Researcher: How can a small binder grip a helical surface where greasy side chains lie among charged ones? It has to cover the former without leaving the latter short of water or a partner. Our target is an RNA polymerase sigma-70 region 2 domain-containing protein from Prolixibacteraceae.

The target sequence is MTEQEFKNSVLPFSRKLYPMLKRILREEEETRDALQDLIVKLWNKRHELKKCQNQKAYIFTVARNYCFDLLKKKRTARFSENGELLFFNGRSR

The starting binder, 64 residues long, is MSKTERLKLIFDRAWEIAKRRTIAAGVDDDDDDDDEDDAGVTAREYAIAEEAIELFIDALKALQ

A model of the two together, with the target as the first chain:
Amino acid sequence: MTEQEFKNSVLPFSRKLYPMLKRILREEEETRDALQDLIVKLWNKRHELKKCQNQKAYIFTVARNYCFDLLKKKRTARFSENGELLFFNGRSR
Amino acid sequence: MSKTERLKLIFDRAWEIAKRRTIAAGVDDDDDDDDEDDAGVTAREYAIAEEAIELFIDALKALQ
């Protein structure tokens, strides 16, 4: 998949990707970093994206899974900031 | 410089260019009704993010 093909597939969803991330992260700088990371992940998956009959559905699947990972991390970080047991829901190592 | 660090520099620059262009084009938060969606995103932020993504994708070719 060429850069131009990737852009044509992904750019129409740009207005949906940013708010998905900001709803979780709330801060502009963190949201920017996450957005960059998501675009890179999609770029690295461009061969799989090219094979898909429904590229829209693939993009949202990658984005939704990324958001689930962010939510898990944000939950863990909140426990750390509150000074409670950091590893109750994770690892004690 | 690692590839990850280079990508971050490129994206940060794309965001700043998009921000300057969006402000210069007259997309102004002050004229919006401040109706943020439930994620807190303004019309200016939508425009910046969209252009920054486009600029970043254009730059990804240079990293091949």
């Amino acid at each position: 998949m060429t850069e131009q093909e990737f852009k044509n597939s992904v750019l129409p969803f740009s207005r949906k990707l940013y708010p998905m991330l900001k709803r979780i992260l709330r801060e502009e700088e963190e949201t920017r970093d996450a957005l960059q990371d998501l675009i890179v992940k999609l770029w690295n998956k461009r061969h799989e994206l090219k094979k898909c009959q429904n590229q829209k559905a693939y993009i949202f699947t990658v984005a939704r899974n990324y958001c689930f990972d962010l939510l898990k991390k944000k939950r863990t970080a909140r426990f750390s900031e509150n000074g409670e047991l950091l590893f109750f829901n994770g690892r004690s190592r | 410089m690692s590839k990850t660090e280079r990508l971050k520099l490129i994206f940060d620059r794309a965001w700043e260019i998009a921000k300057r262009r969006t402000i210069a084009a007259g997309v102004d938060d002050d004229d919006d009704d401040d109706d943020e969606d439930d994620a807190g995103v303004t019309a200016r932020e939508y425009a910046i993010a969209e252009e920054a993504i486009e600029l970043f994708i254009d730059a990804l070719k240079a990293l091949q």

Modeller: Every structure and outcome here is computed, and none is measured. The binder starts with two helices and part of the connecting loop against the target.

Researcher: What happens with binder threonine 4 to asparagine?

Modeller: It comes out level with the start in the prediction. Thr4, in the first helix, has no steady partner, and asparagine only grazes target Gln36. A few contacts elsewhere drop away without apparent cost. The starting design stays.

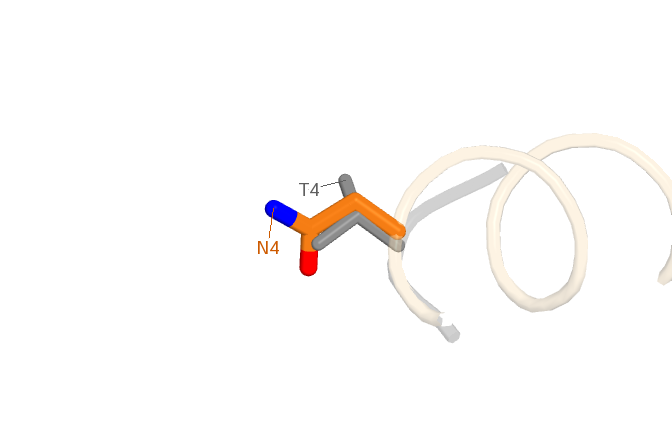
Threonine 4 to asparagine, with the old side chain gray and the new one orange; target residues, blue in these close-ups, are too distant to appear here. Here and below, any dashes link polar atoms that lie close in one sampled model; some don't hold up in repeat predictions, and the text doesn't count them.

Researcher: And glutamate 16 to glutamine, in the same helix?

Modeller: The prediction shows no real change, so Glu16 stays. The neutral amide gives up a salt bridge to target Arg32, and binder Asp12 loses its bridge to that arginine too. These pairs seem to add little, perhaps because water competes for them.

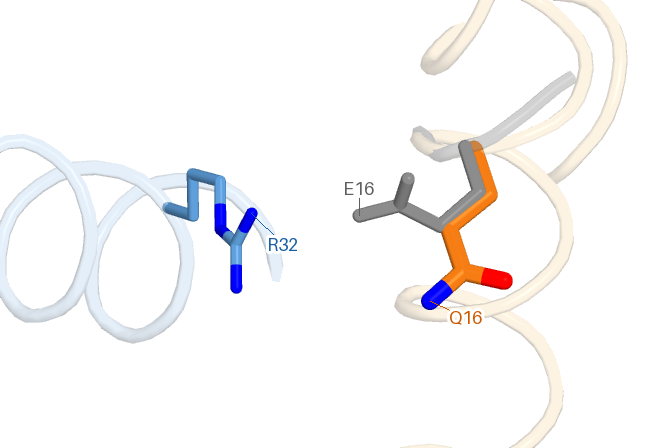
Glutamate 16 to glutamine, with target Arg32.

Researcher: What about glycine 40 to tryptophan, in the loop?

Modeller: It finishes level and is not kept. The backbone hydrogen bond to target Lys22 survives, and the new ring rests against target Lys22 and Arg23, while binder Val41 loses touch with that lysine. There is room for bulk, but no evident reward.

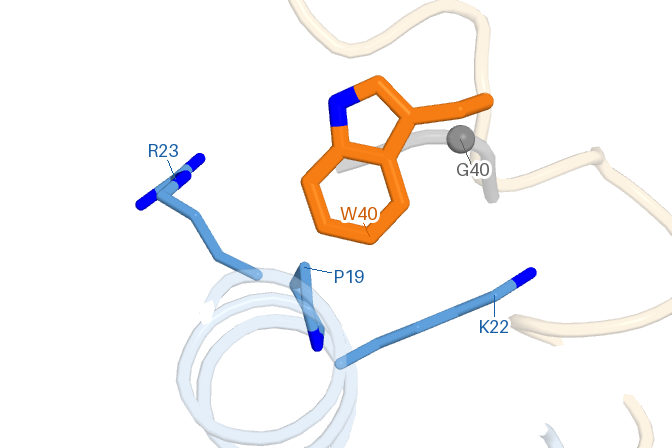
Glycine 40 to tryptophan, with target Pro19, Lys22 and Arg23.

Researcher: Alanine 47 to serine, in the second helix?

Modeller: Neither ahead nor behind, so alanine remains. Both small side chains only skim target Arg15, and the hydroxyl finds no partner.

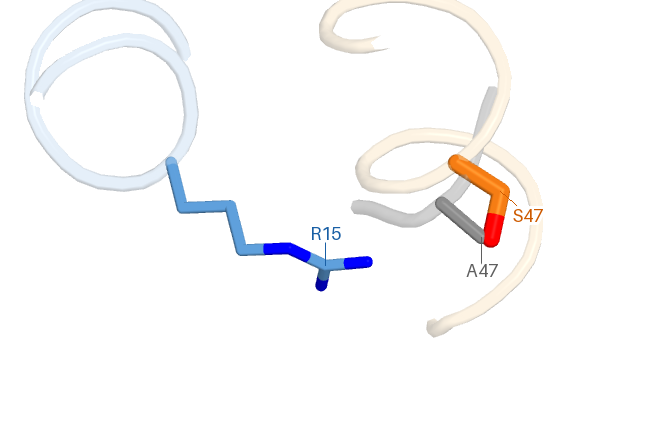
Alanine 47 to serine, with target Arg15.

Researcher: How do glutamate 54 to phenylalanine and phenylalanine 56 to serine fare together?

Modeller: The pair comes out behind in the prediction and is dropped. Phe54 still lies against target Lys7 and Leu11, but cannot make glutamate's salt bridge to the lysine. Ser56 loses the old ring's hold on target Gln36, Ile39 and Val40. Uncovering that largely hydrophobic patch is a plausible cost, though the two replacements cannot be judged separately.

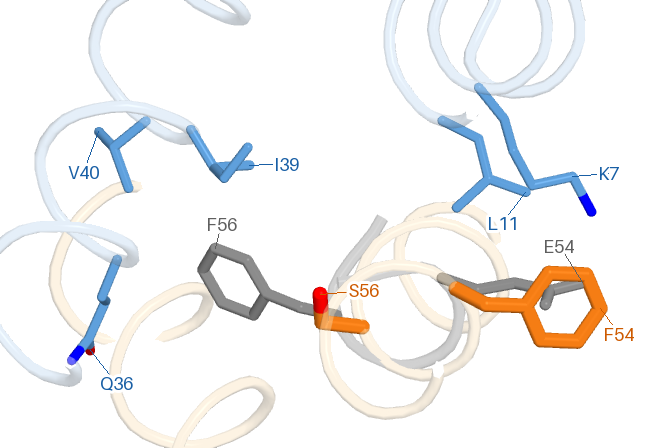
Glutamate 54 to phenylalanine and phenylalanine 56 to serine, with target Lys7, Leu11, Gln36, Ile39 and Val40.

Researcher: Phenylalanine 11 to glutamine, in the first helix?

Modeller: This design falls behind, and Phe11 stays. The ring lies against target Arg32, Leu35 and Gln36. Glutamine keeps only Gln36 of these and adds a hydrogen bond to target Asp33. I infer that the polar contact does not repay the lost hydrophobic cover.

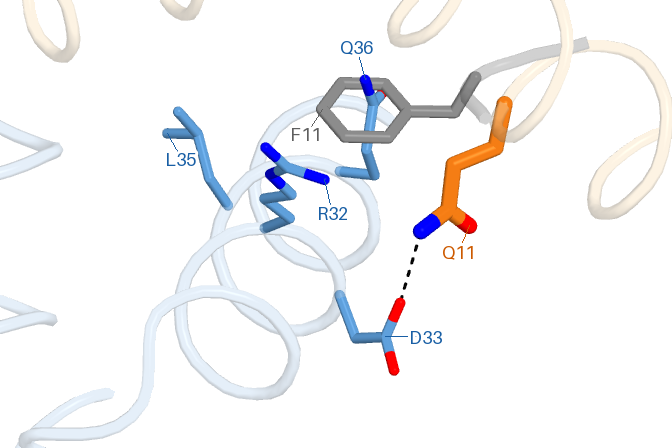
Phenylalanine 11 to glutamine, with target Arg32, Asp33, Leu35 and Gln36.

Researcher: What does alanine 49 to valine do?

Modeller: It comes out ahead in the prediction and becomes the best design so far. From the second helix, alanine reaches only target Tyr18, whereas valine also meets target Ser14 and Leu35. Its extra methyl groups probably fill spare space between the aromatic ring and the leucine. Neighbours adjust too: binder Leu7 gains target Trp43, and binder Lys8 trades target Asp33 for contact with Gln36.

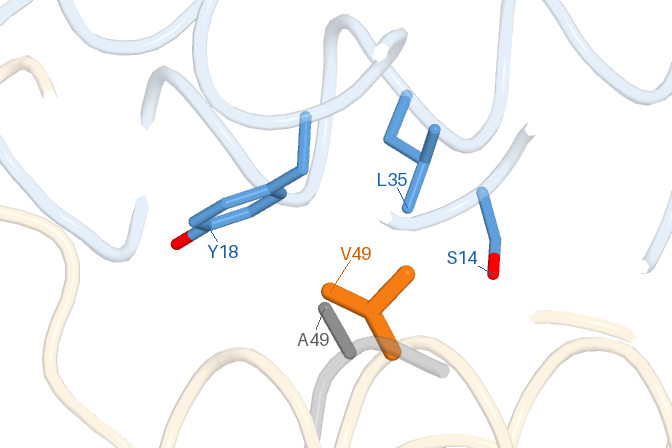
Alanine 49 to valine, with target Ser14, Tyr18 and Leu35.

Researcher: With Val49 in place, what about isoleucine 57 to phenylalanine?

Modeller: The prediction puts it behind, so it is set aside. Ile57, further along the second helix, contacts target Glu3, Phe6 and Lys7. The ring leaves Glu3 and reaches target Ile39 and Trp43, but binder Ile53 loses Ile39 and binder Glu54 stops resting against Lys7. The larger side chain may be crowding its neighbours.

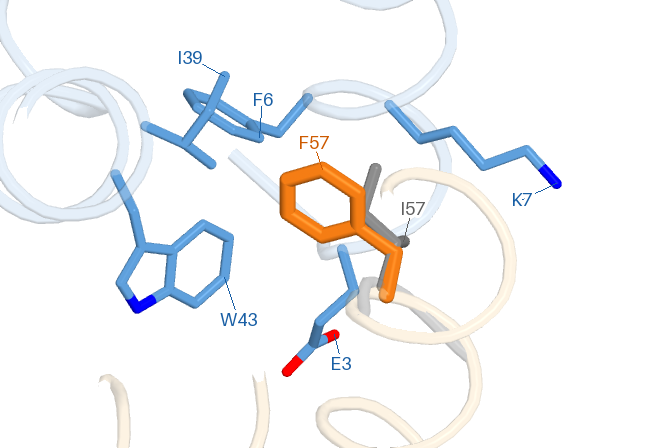
Isoleucine 57 to phenylalanine, with target Glu3, Phe6, Lys7, Ile39 and Trp43.

Researcher: Glutamate 45 to glutamine, early in that helix?

Modeller: A tie with the best design so far, which keeps Glu45. Glutamate hydrogen-bonds to target Tyr18 and pairs with Lys22, but also sits near the target's negative Glu28. Glutamine merely brushes Glu28. Lost attraction and relieved repulsion may roughly cancel.

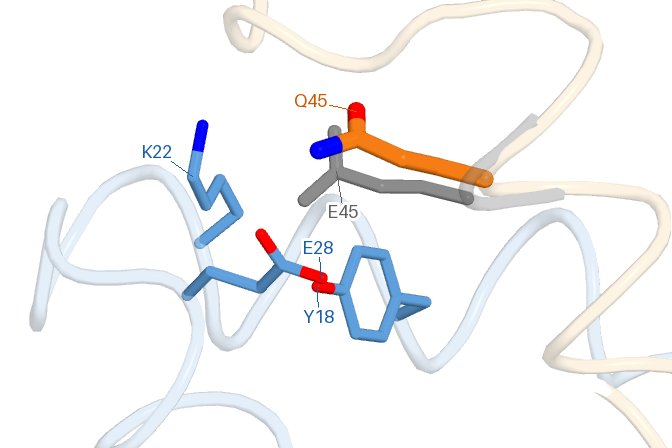
Glutamate 45 to glutamine, with target Tyr18, Lys22 and Glu28.

Researcher: And glutamate 16 to aspartate?

Modeller: It comes out level and is not adopted. In this design Glu16 has only a glancing contact with target Arg32, and the shorter acid has no steady one. As with glutamine, the position looks tolerant.

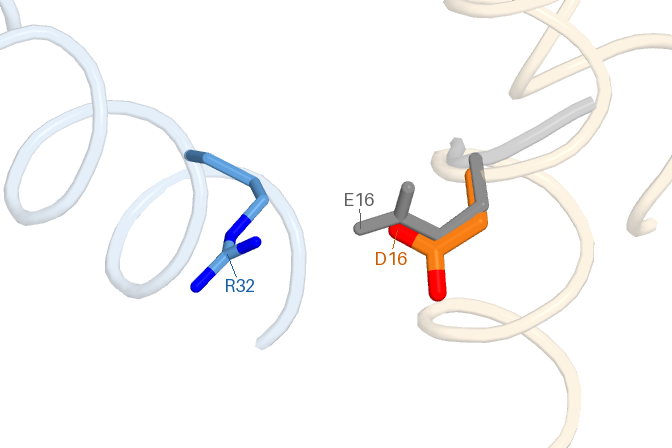
Glutamate 16 to aspartate, with target Arg32.

Researcher: How about tyrosine 46 to leucine, in the second helix?

Modeller: Leucine comes out behind, so tyrosine stays. Both touch target Arg15 and Pro19, so the partners alone don't explain it. A flat aromatic face may suit arginine and proline better. Further away, binder Leu7 loses target Trp43 and binder Lys8 slips back from target Gln36 to Asp33.

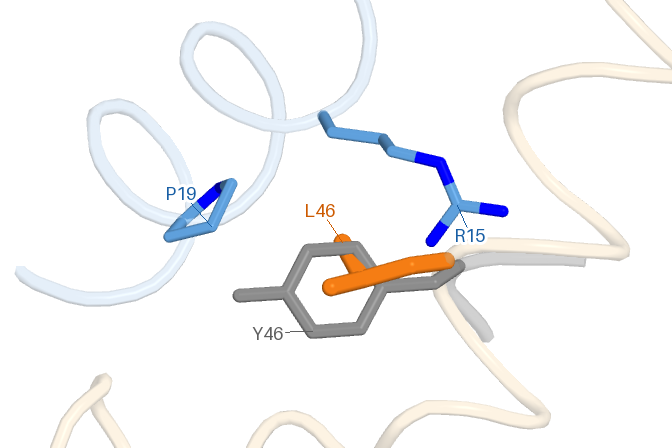
Tyrosine 46 to leucine, with target Arg15 and Pro19.

Researcher: What of aspartate 28 to proline with alanine 39 to glycine, both in the loop?

Modeller: Together they leave the prediction about where it was, and neither is kept. Binder position 28 has no steady target contact either way. Ala39 nestles against target Pro19, Lys22 and Arg23, while glycine only skims the last two. Binder Glu45 gains packing against Lys22, which might compensate.

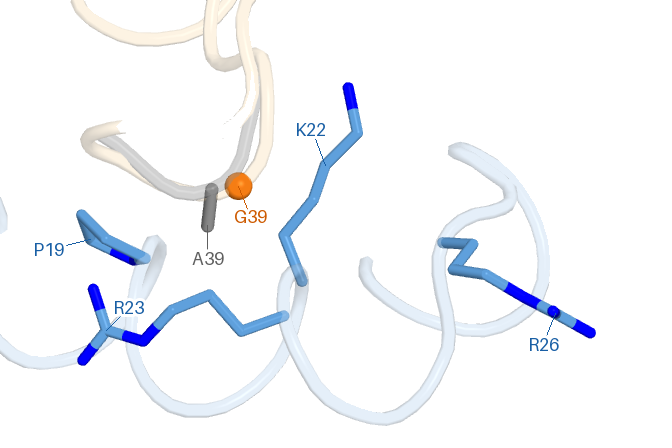
Alanine 39 to glycine, with target Pro19, Lys22, Arg23 and Arg26.

Researcher: Phenylalanine 11 to valine?

Modeller: That lands far behind in the prediction and is discarded. Phe11 now spans target Leu35, Gln36 and Ile39, and valine reaches only Gln36. Binder Lys8 also loses its hold on that glutamine. Taken with the Gln11 result, this suggests the position needs reach as well as hydrophobicity.

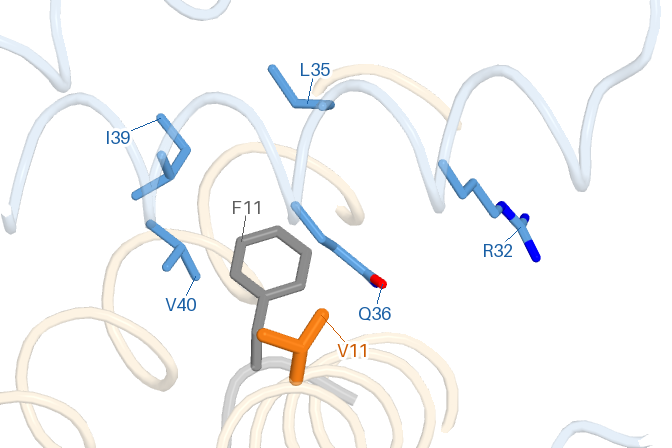
Phenylalanine 11 to valine, with target Arg32, Leu35, Gln36, Ile39 and Val40.

Researcher: And lysine 8 to phenylalanine, a turn earlier in that helix?

Modeller: It trails the best design so far, and Lys8 remains. Lysine lies along target Gln36, with a backbone hydrogen bond between them, and forms a salt bridge with target Asp37. Phenylalanine keeps only the packing, and binder Phe11 loses target Ile39. This polar, acidic spot seems to suit a flexible positive side chain better than a ring.

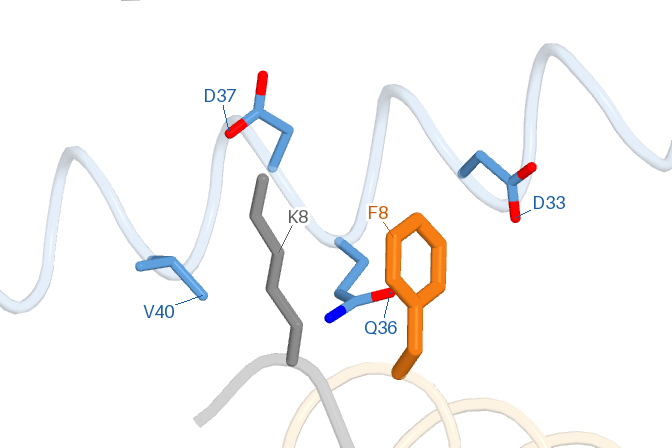
Lysine 8 to phenylalanine, with target Asp33, Gln36, Asp37 and Val40.

Researcher: What about aspartate 38 to asparagine, in the loop?

Modeller: This one comes out ahead, and Asn38 joins Val49 in the best design so far. The contacts don't explain why. Either residue only brushes target Pro19 and Arg23, and binder Glu45 even loses its hydrogen bond to target Tyr18. Removing a charge from a very acidic loop might ease repulsion within the binder, but that is conjecture.

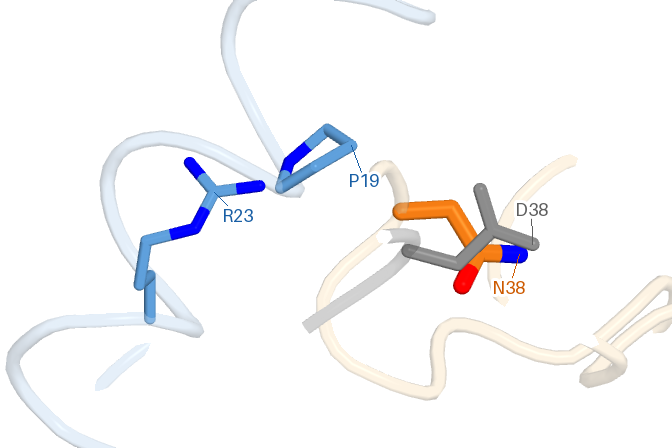
Aspartate 38 to asparagine, with target Pro19 and Arg23.

Researcher: How does aspartate 12 to serine fare alongside isoleucine 57 to valine?

Modeller: The prediction places the pair ahead, and both are carried forward. Ser12, in the first helix, gives up a salt bridge to target Arg32 and just grazes Gln36. Val57 keeps target Glu3 and Lys7 but loses Phe6, while binder Glu50 gains target Leu11. A smaller residue at 57 might let the helix settle, consistent with the phenylalanine result, but neither replacement can claim the credit alone.

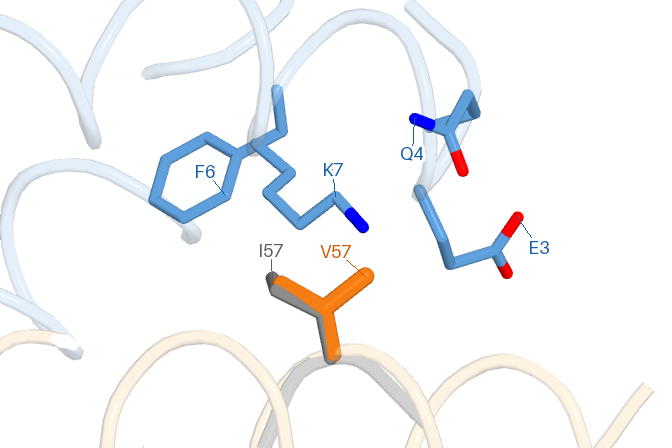
Isoleucine 57 to valine, with target Glu3, Gln4, Phe6 and Lys7.

Researcher: On this background, what does threonine 4 to asparagine do?

Modeller: It comes out level again, so threonine stays. Thr4 now hydrogen-bonds to target Asn44, and asparagine does the same. Either small polar side chain appears adequate.

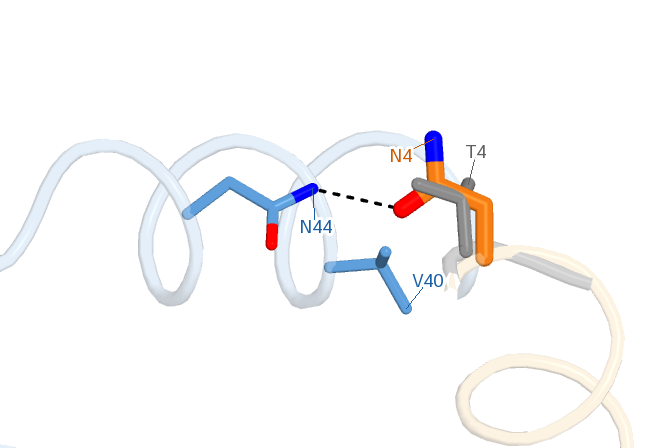
Threonine 4 to asparagine, with target Val40 and Asn44.

Researcher: Which design is best overall?

Modeller: The one carrying Ser12, Asn38, Val49 and Val57. It comes out far ahead of the start in the prediction, and its interface is modelled with confidence.

Its sequence is MSKTERLKLIFSRAWEIAKRRTIAAGVDDDDDDDDEDNAGVTAREYAIVEEAIELFVDALKALQ

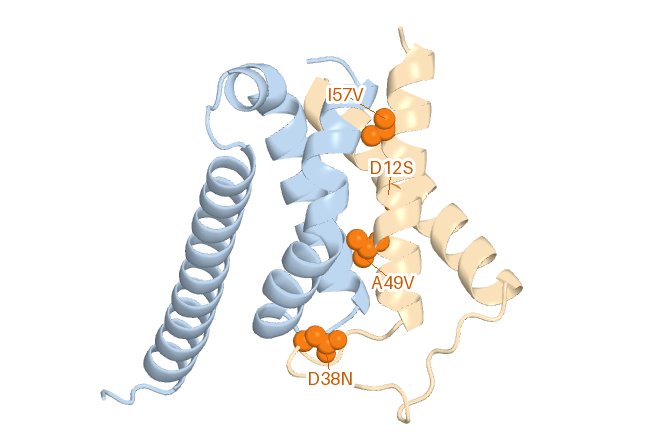
The final complex, with the target pale blue, the binder pale orange and the side chains that differ from the start as orange spheres.

Researcher: So what does this target want from a binder?

Modeller: The predictions favor well-fitted hydrophobic cover over target Tyr18, Leu35, Ile39 and Val40. On the binder, that means a large aromatic at 11, with Phe11 spanning Leu35 and Ile39, and a compact branched residue at 49, between Tyr18 and Leu35. Phe56 also covers Ile39, though its replacement appears only in a pair. Binder Leu7, Trp15, Ile53 and Leu60 extend the cover, but their importance is untested.

Around that core, the predictions favor tyrosine at 46 against target Arg15 and Pro19, lysine at 8 near target Asp37, a modest aliphatic side chain at 57, and asparagine over aspartate at 38. Binder positions 4, 16, 40, 45 and 47 tolerate the replacements tried, and salt bridges to target Arg32 look dispensable. The things to avoid are a short or polar residue at 11, leucine at 46, and phenylalanine at 8 or 57.